Target: a conserved protein from Sulfolobus acidocaldarius, possibly a single domain of it.

Target sequence: MSWREIPLHYVILERVKKRSPVTDQELYQEVKKSVGYEVSFSDFLKALMKLEMRGYLHVVLVKENVRMVSISQG

Starting minibinder: DEEERIEFLERLRELIEEIFEAIEEGDPDRAEEVAREMEENGFGMVAEFLRRNPGDEEALELLKEDFEEALREEEYLERLQ

Here is the predicted structure of the unmutated complex.
Amino acid sequence: MSWREIPLHYVILERVKKRSPVTDQELYQEVKKSVGYEVSFSDFLKALMKLEMRGYLHVVLVKENVRMVSISQG
Amino acid sequence: DEEERIEFLERLRELIEEIFEAIEEGDPDRAEEVAREMEENGFGMVAEFLRRNPGDEEALELLKEDFEEALREEEYLERLQ
Repeated sequence: MSWREIPLHYVILERVKKRSPVTDQELYQEVKKSVGYEVSFSDFLKALMKLEMRGYLHVVLVKENVRMVSISQG
Repeated sequence: DEEERIEFLERLRELIEEIFEAIEEGDPDRAEEVAREMEENGFGMVAEFLRRNPGDEEALELLKEDFEEALREEEYLERLQ
């Protein structure tokens, strides 16, 4: 591949900086449109988890299947 | 700050080991308690990922890989400082 894929977690973080707070469902749809490759919801959740582990995002379950994502400062 | 990040990662490692143990023993009540402790310590996505994939060894391996990668990146960044 002569063109590197944009890292998913980087795209996620940039979007959340502009729209904090945002639901994971809205964020996922926007991220899918922004990247030029297939992104499963599983890949998206893994990227959120990685950012959470590093202290960049705060994620709160607000309904059974809806999470609110916001910028966190550790 | 460096001490806080190390403690943060060590807390996660302990919780991951506890939930692995609970799964191996077939103790879902203990696994749920560990998941709730993860939420309280800022690892809510880790807890949710595990709850969505109960007893899924592939999911556990992915979590371990993510943790190891995060640890390697932390060690690399420490060397640059």

All structures and binding changes described here are predictions from a computational model, not experimental observations.

## Trial 1: L77T

The mutation L77T replaced Leu77 in binder helix 4, whose contacts were unknown because the starting design could not be placed reliably on the target. The result was a predicted loss. Placement stayed uncertain, leaving no structural explanation.

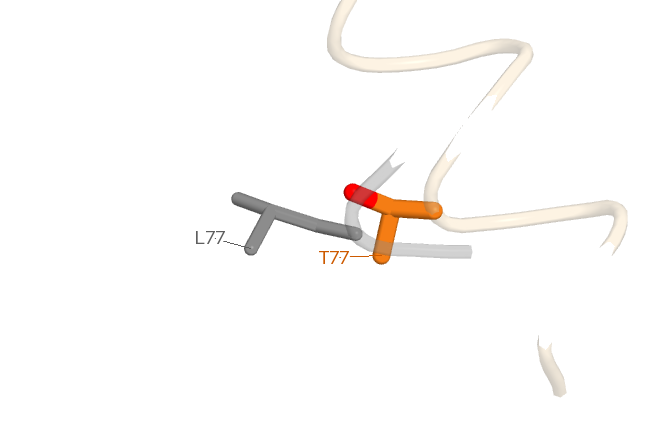
L77T, with the old binder laid onto the new pose, the old side chain gray and the new one orange; target residues, otherwise blue, are too distant to appear. In every panel, a dashed line is a polar contact in that particular model; the text counts only contacts that most of the models share.

## Trial 2: E73Q

E73Q removed the charge of Glu73 in binder helix 4, which also had no assignable partner. The variant was a poorer predicted binder than the reference, still the starting design, and its binding mode remained unresolved.

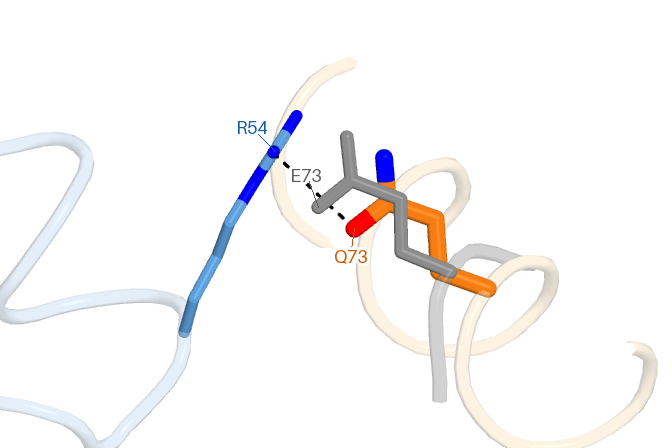
E73Q and target Arg54, with the old binder laid onto the new pose.

## Trial 3: E73Y

E73Y put an aromatic ring in place of the same glutamate. A predicted loss followed, again without a dependable complex to interpret.

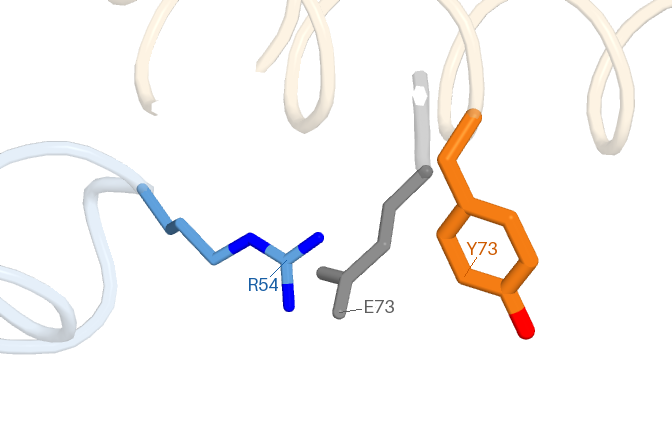
E73Y with target Arg54.

## Trial 4: G44A

G44A added a methyl group to Gly44 in binder helix 3, whose contacts were likewise undefined. It gave a predicted gain and became the reference. The binder now adopted a credible pose, with a backbone hydrogen bond from Ala44 to target Glu52. Alanine favors helices more than glycine does, so it may have steadied the start of this helix.

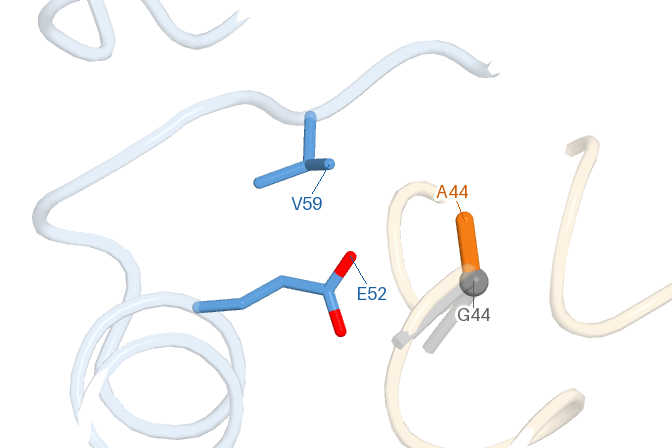
G44A with target Glu52 and Val59.

## Trial 5: E73S

E73S shortened binder Glu73, which in the new reference formed a salt bridge with target Arg54. This made a poorer predicted binder. The pose became uncertain again, plausibly because a short, neutral serine could not replace the charge pair.

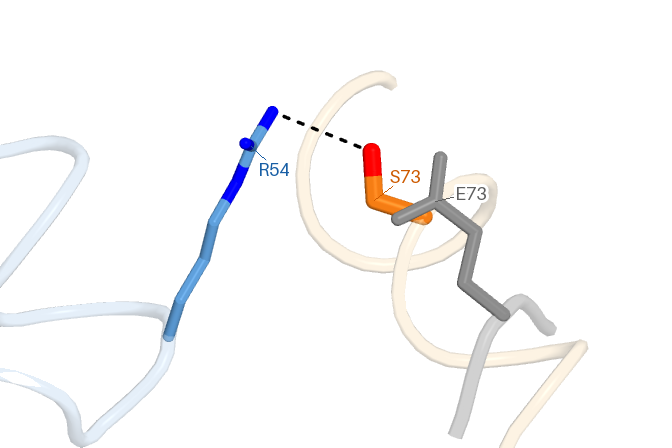
E73S with target Arg54.

## Trial 6: E4H

E4H changed Glu4 in binder helix 1, which had no consistent target contact. The variant was a better predicted binder and became the reference, retaining G44A. His4 lay against target Gly74. Binder Arg5 and Glu73 now packed against target Arg54, and binder Glu74 formed a salt bridge with it, although Arg5 lost its hydrogen bond to target Tyr56. The benefit may have come from this closer fit around Arg54.

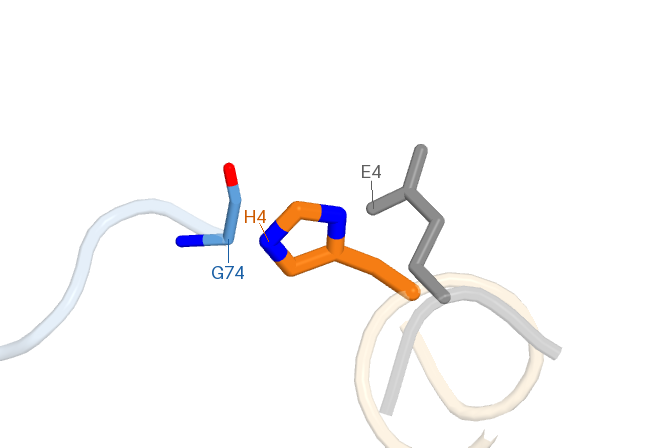
E4H with target Gly74.

## Trial 7: E73Y

E73Y was applied to a binder Glu73 that now both packed against target Arg54 and paired with its charge. The outcome was a predicted loss. Tyr73 only grazed target Arg54 and Tyr56, while binder Arg5 and Met45 lost their packing against target Arg54 and Leu48, respectively. The ring apparently offered little in exchange for the salt bridge.

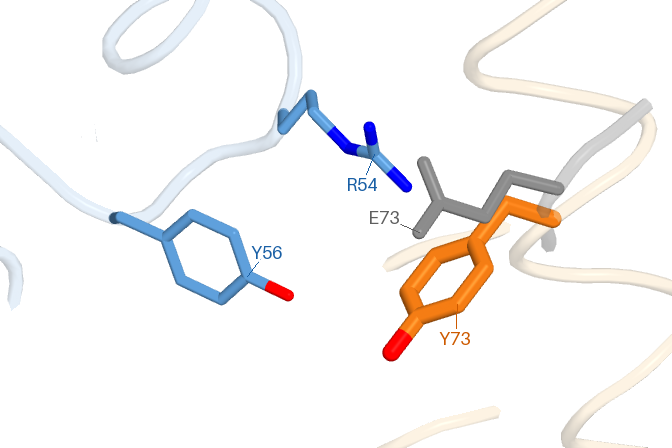
E73Y with target Arg54 and Tyr56.

## Trial 8: A59R

A59R placed a long, positive side chain at Ala59 in binder helix 4, a position without a regular target partner. The predicted loss was large. Arg59 found no partner either, yet binder Arg5, Glu73 and Glu74 each lost an interaction with target Arg54. The effect seemed indirect, perhaps through a shift of helix 4.

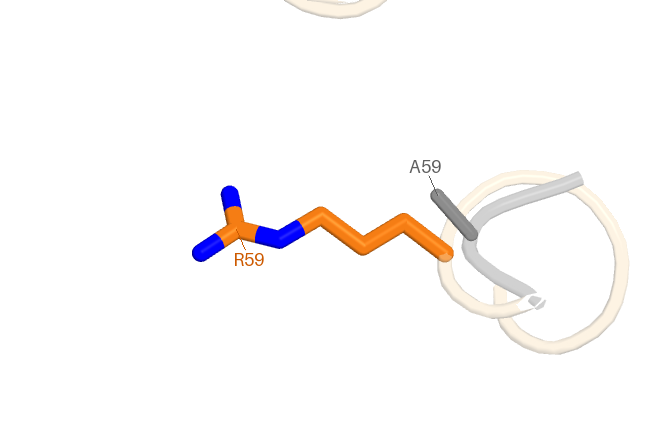
A59R, with no target residue near enough to draw.

## Trial 9: F43L

F43L replaced Phe43, a binder loop residue that only brushed target Glu52. It produced a much poorer predicted binder. Leu43 packed against Glu52, and binder Leu63 and Asp66 reached target Met53, but Asp66 lost its salt bridge to target Lys50, and packing around target Arg54 thinned. The phenyl ring may have helped set how the binder sat on the target.

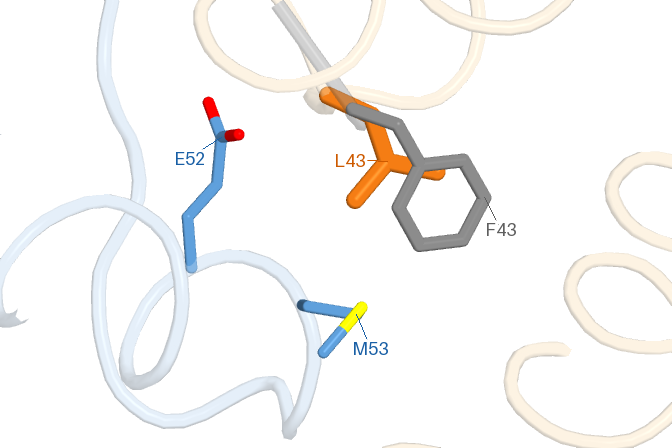
F43L with target Glu52 and Met53.

## Trial 10: A70Q

A70Q enlarged Ala70 in binder helix 4, which rested against target Arg54. A large predicted loss resulted, and the binder could no longer be positioned with confidence. There was probably too little room for glutamine at this close approach.

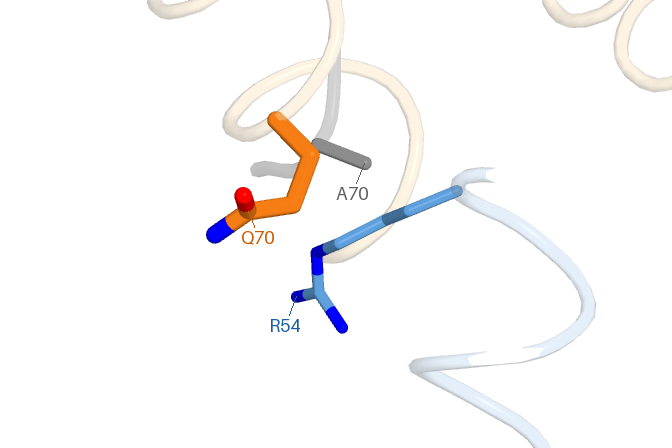
A70Q with target Arg54.

## Trial 11: L12F

L12F altered Leu12 in binder helix 1, a packing partner of target Met53. The variant was a poorer predicted binder. Phe12 kept that contact, but binder Val46 lost its own with Met53, and binder Arg5 and Glu73 stopped packing against target Arg54. The bulkier ring may have pushed neighboring surfaces apart.

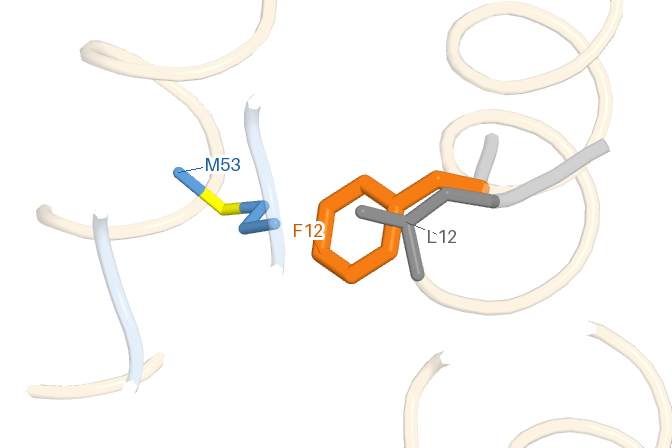
L12F with target Met53.

## Trial 12: F8R

F8R substituted arginine for Phe8 in binder helix 1, which lay against target Met53 and Gly55. It brought a large predicted gain and joined G44A and E4H in the reference. Arg8 kept the Gly55 contact and hydrogen-bonded to the backbone of target Glu52 and Met53. These sit near the end of a helix, where exposed carbonyls likely suited a positively charged donor.

Binder Arg5 regained its hydrogen bond to target Tyr56, and binder Phe43 and Glu48 packed against target Met53 and Leu61, respectively. Some contacts disappeared, including the salt bridge from binder Asp66 to target Lys50.

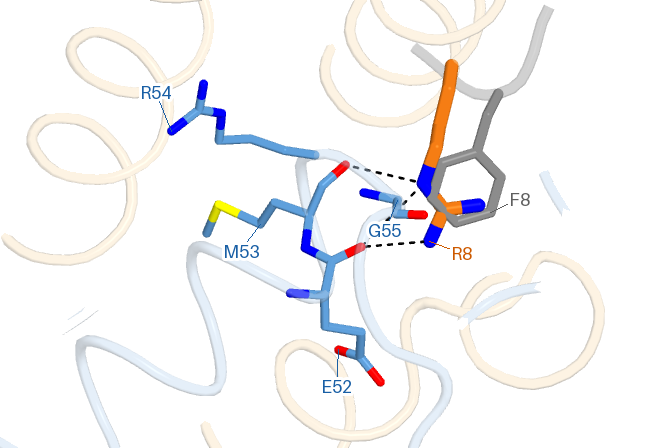
F8R with target Glu52, Met53, Arg54 and Gly55.

## Trial 13: L62E

L62E introduced an acid at Leu62 in binder helix 4, which had no lasting target contact. Predicted binding was essentially unchanged, and the reference was kept. Glu62 formed a salt bridge with target Lys46, while binder Asp66 traded packing against Lys46 for a salt bridge with target Lys50. Such charge pairs may have barely repaid the cost of shedding water.

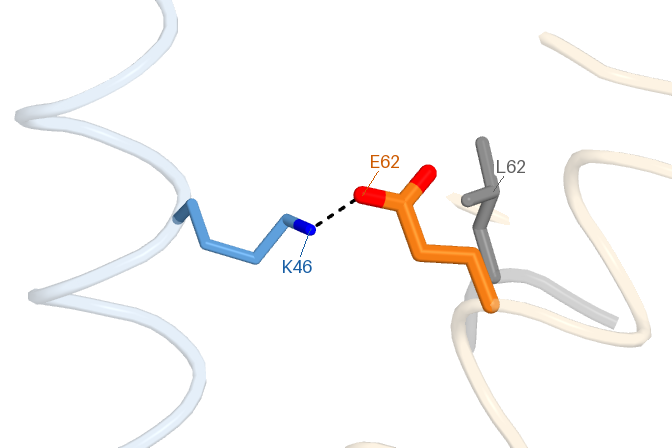
L62E with target Lys46.

## Trial 14: F43Y

F43Y added a hydroxyl to binder Phe43, now packed against target Met53. The variant was a far poorer predicted binder. Tyr43 merely skimmed target Glu52, and the hydrogen bonds from binder Arg5 to target Tyr56 and from binder Arg8 to the Met53 backbone were lost. Together with F43L, this suggested a site sensitive to both shape and polarity.

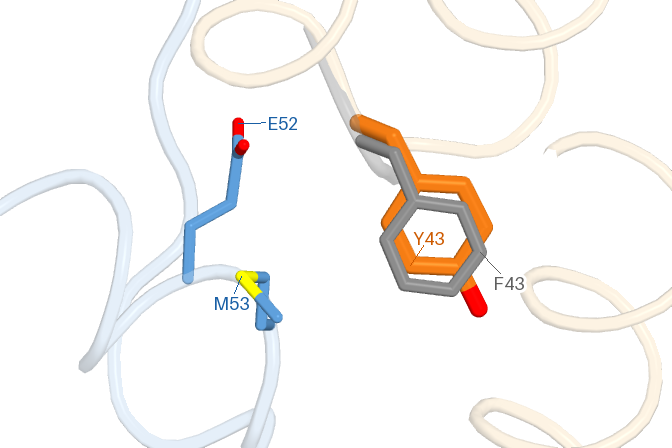
F43Y with target Glu52 and Met53.

## Trial 15: I16L

I16L swapped Ile16 in binder helix 1, which did not steadily touch the target, for its isomer. The prediction hardly moved, so the mutation was not carried forward. Leu16 also stayed off the interface. Packing of binder Glu48 against target Leu61 and binder Asp66 against target Lys46 lapsed, apparently at little cost.

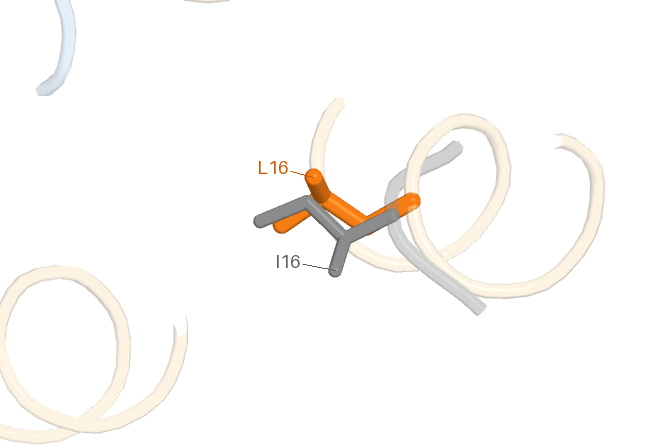
I16L, with no target residue within drawing range.

## Trial 16: E73Y

E73Y was made in the reference containing Arg8, where binder Glu73 packed against target Arg54 without a salt bridge. It caused a large predicted loss. Tyr73 scarcely reached Arg54, and contacts with target Tyr56, Leu61 and Lys46 fell away elsewhere. Glutamate's fit therefore seemed to matter alongside its charge.

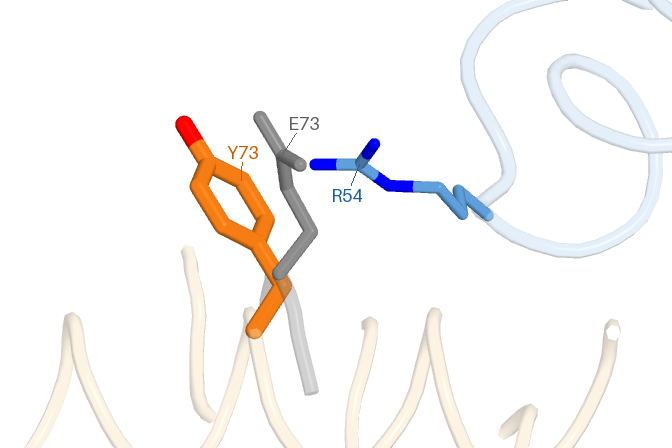
E73Y with target Arg54.

## Trial 17: L63E

L63E put a charge at Leu63 in binder helix 4, which sat against target Met49. A much poorer predicted binder emerged. Glu63 left Met49 and made only glancing contact with target Lys46. Binder Leu77 met target Tyr10, while binder Asp66 and Glu73 lost packing contacts. A carboxylate was probably ill suited to this nonpolar patch.

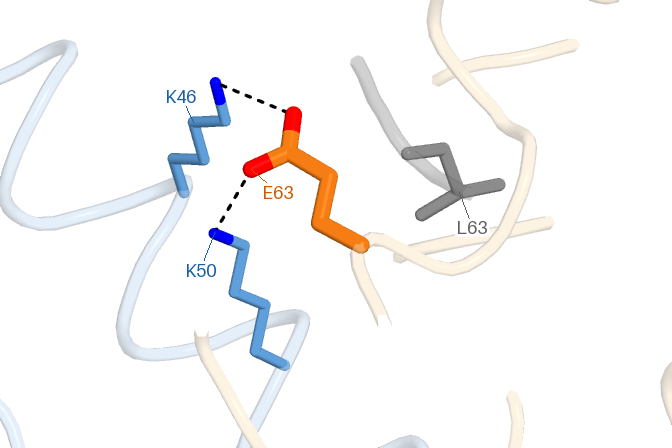
L63E with target Lys46 and Lys50, the old binder laid onto the new pose.

## Trial 18: L12S

L12S exchanged binder Leu12, still against target Met53, for a small polar residue. This was a predicted loss. Ser12 made no persistent target contact, binder Arg5 moved from target Tyr56 to the backbone of target Met53 and Arg54, and binder Arg8 lost its bond to target Glu52. With phenylalanine also disfavored, the position appeared to need a medium-sized hydrophobic side chain.

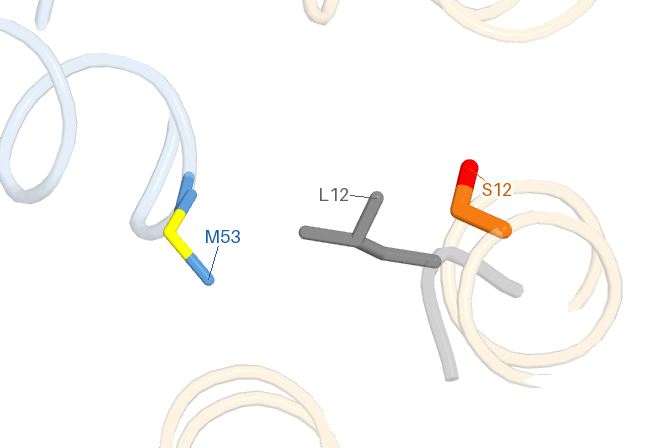
L12S with target Met53.

## Final design

The best design came from trial 12 and carried E4H, F8R and G44A. It was a far better predicted binder than the start, with a confidently modelled interface.

Final sequence: DEEHRIERLERLRELIEEIFEAIEEGDPDRAEEVAREMEENGFAMVAEFLRRNPGDEEALELLKEDFEEALREEEYLERLQ

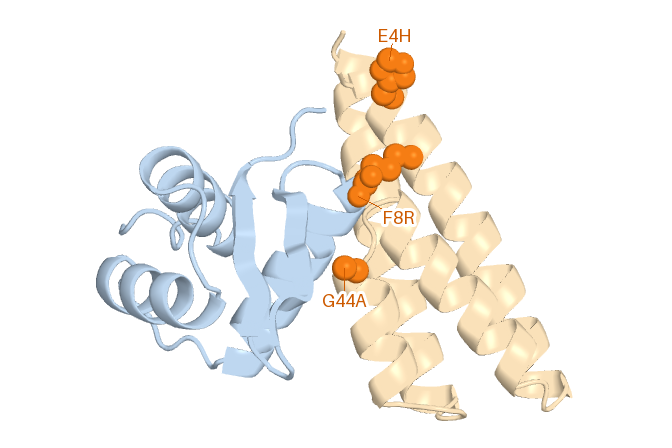
The final complex, with the target pale blue, the binder pale orange and the side chains that differ from the start as orange spheres.

## What the predictions favored

The predictions favored a nonpolar binder surface over target Met49 and Met53, built from Leu9, Leu12, Phe43, Met45, Val46, Leu63 and Phe67. Beside it, they favored hydrogen bonds to the end of the target helix: binder Arg8 reached the backbone of target Glu52 and Met53, and binder Ala44 and Met45 made backbone hydrogen bonds to Glu52.

Target Arg54 was best surrounded by a small Ala70, acidic Glu73 and Glu74, and the long side chain of Arg5 from the binder, the last two also bonding to target Tyr56. At the rim, binder Glu48 and Glu69 paired with target Arg67 and Lys50, respectively. Histidine was preferred to glutamate at binder position 4, although it held no steady contact in the final complex.

On the binder, the predictions argued against enlarging Ala70, resizing Leu12, making Leu63 acidic, replacing Glu73 with a neutral residue, or changing Phe43 even conservatively. Arginine at position 59 was costly despite lying off the interface, and extra salt bridges to target Lys46 and Lys50 brought no predicted gain.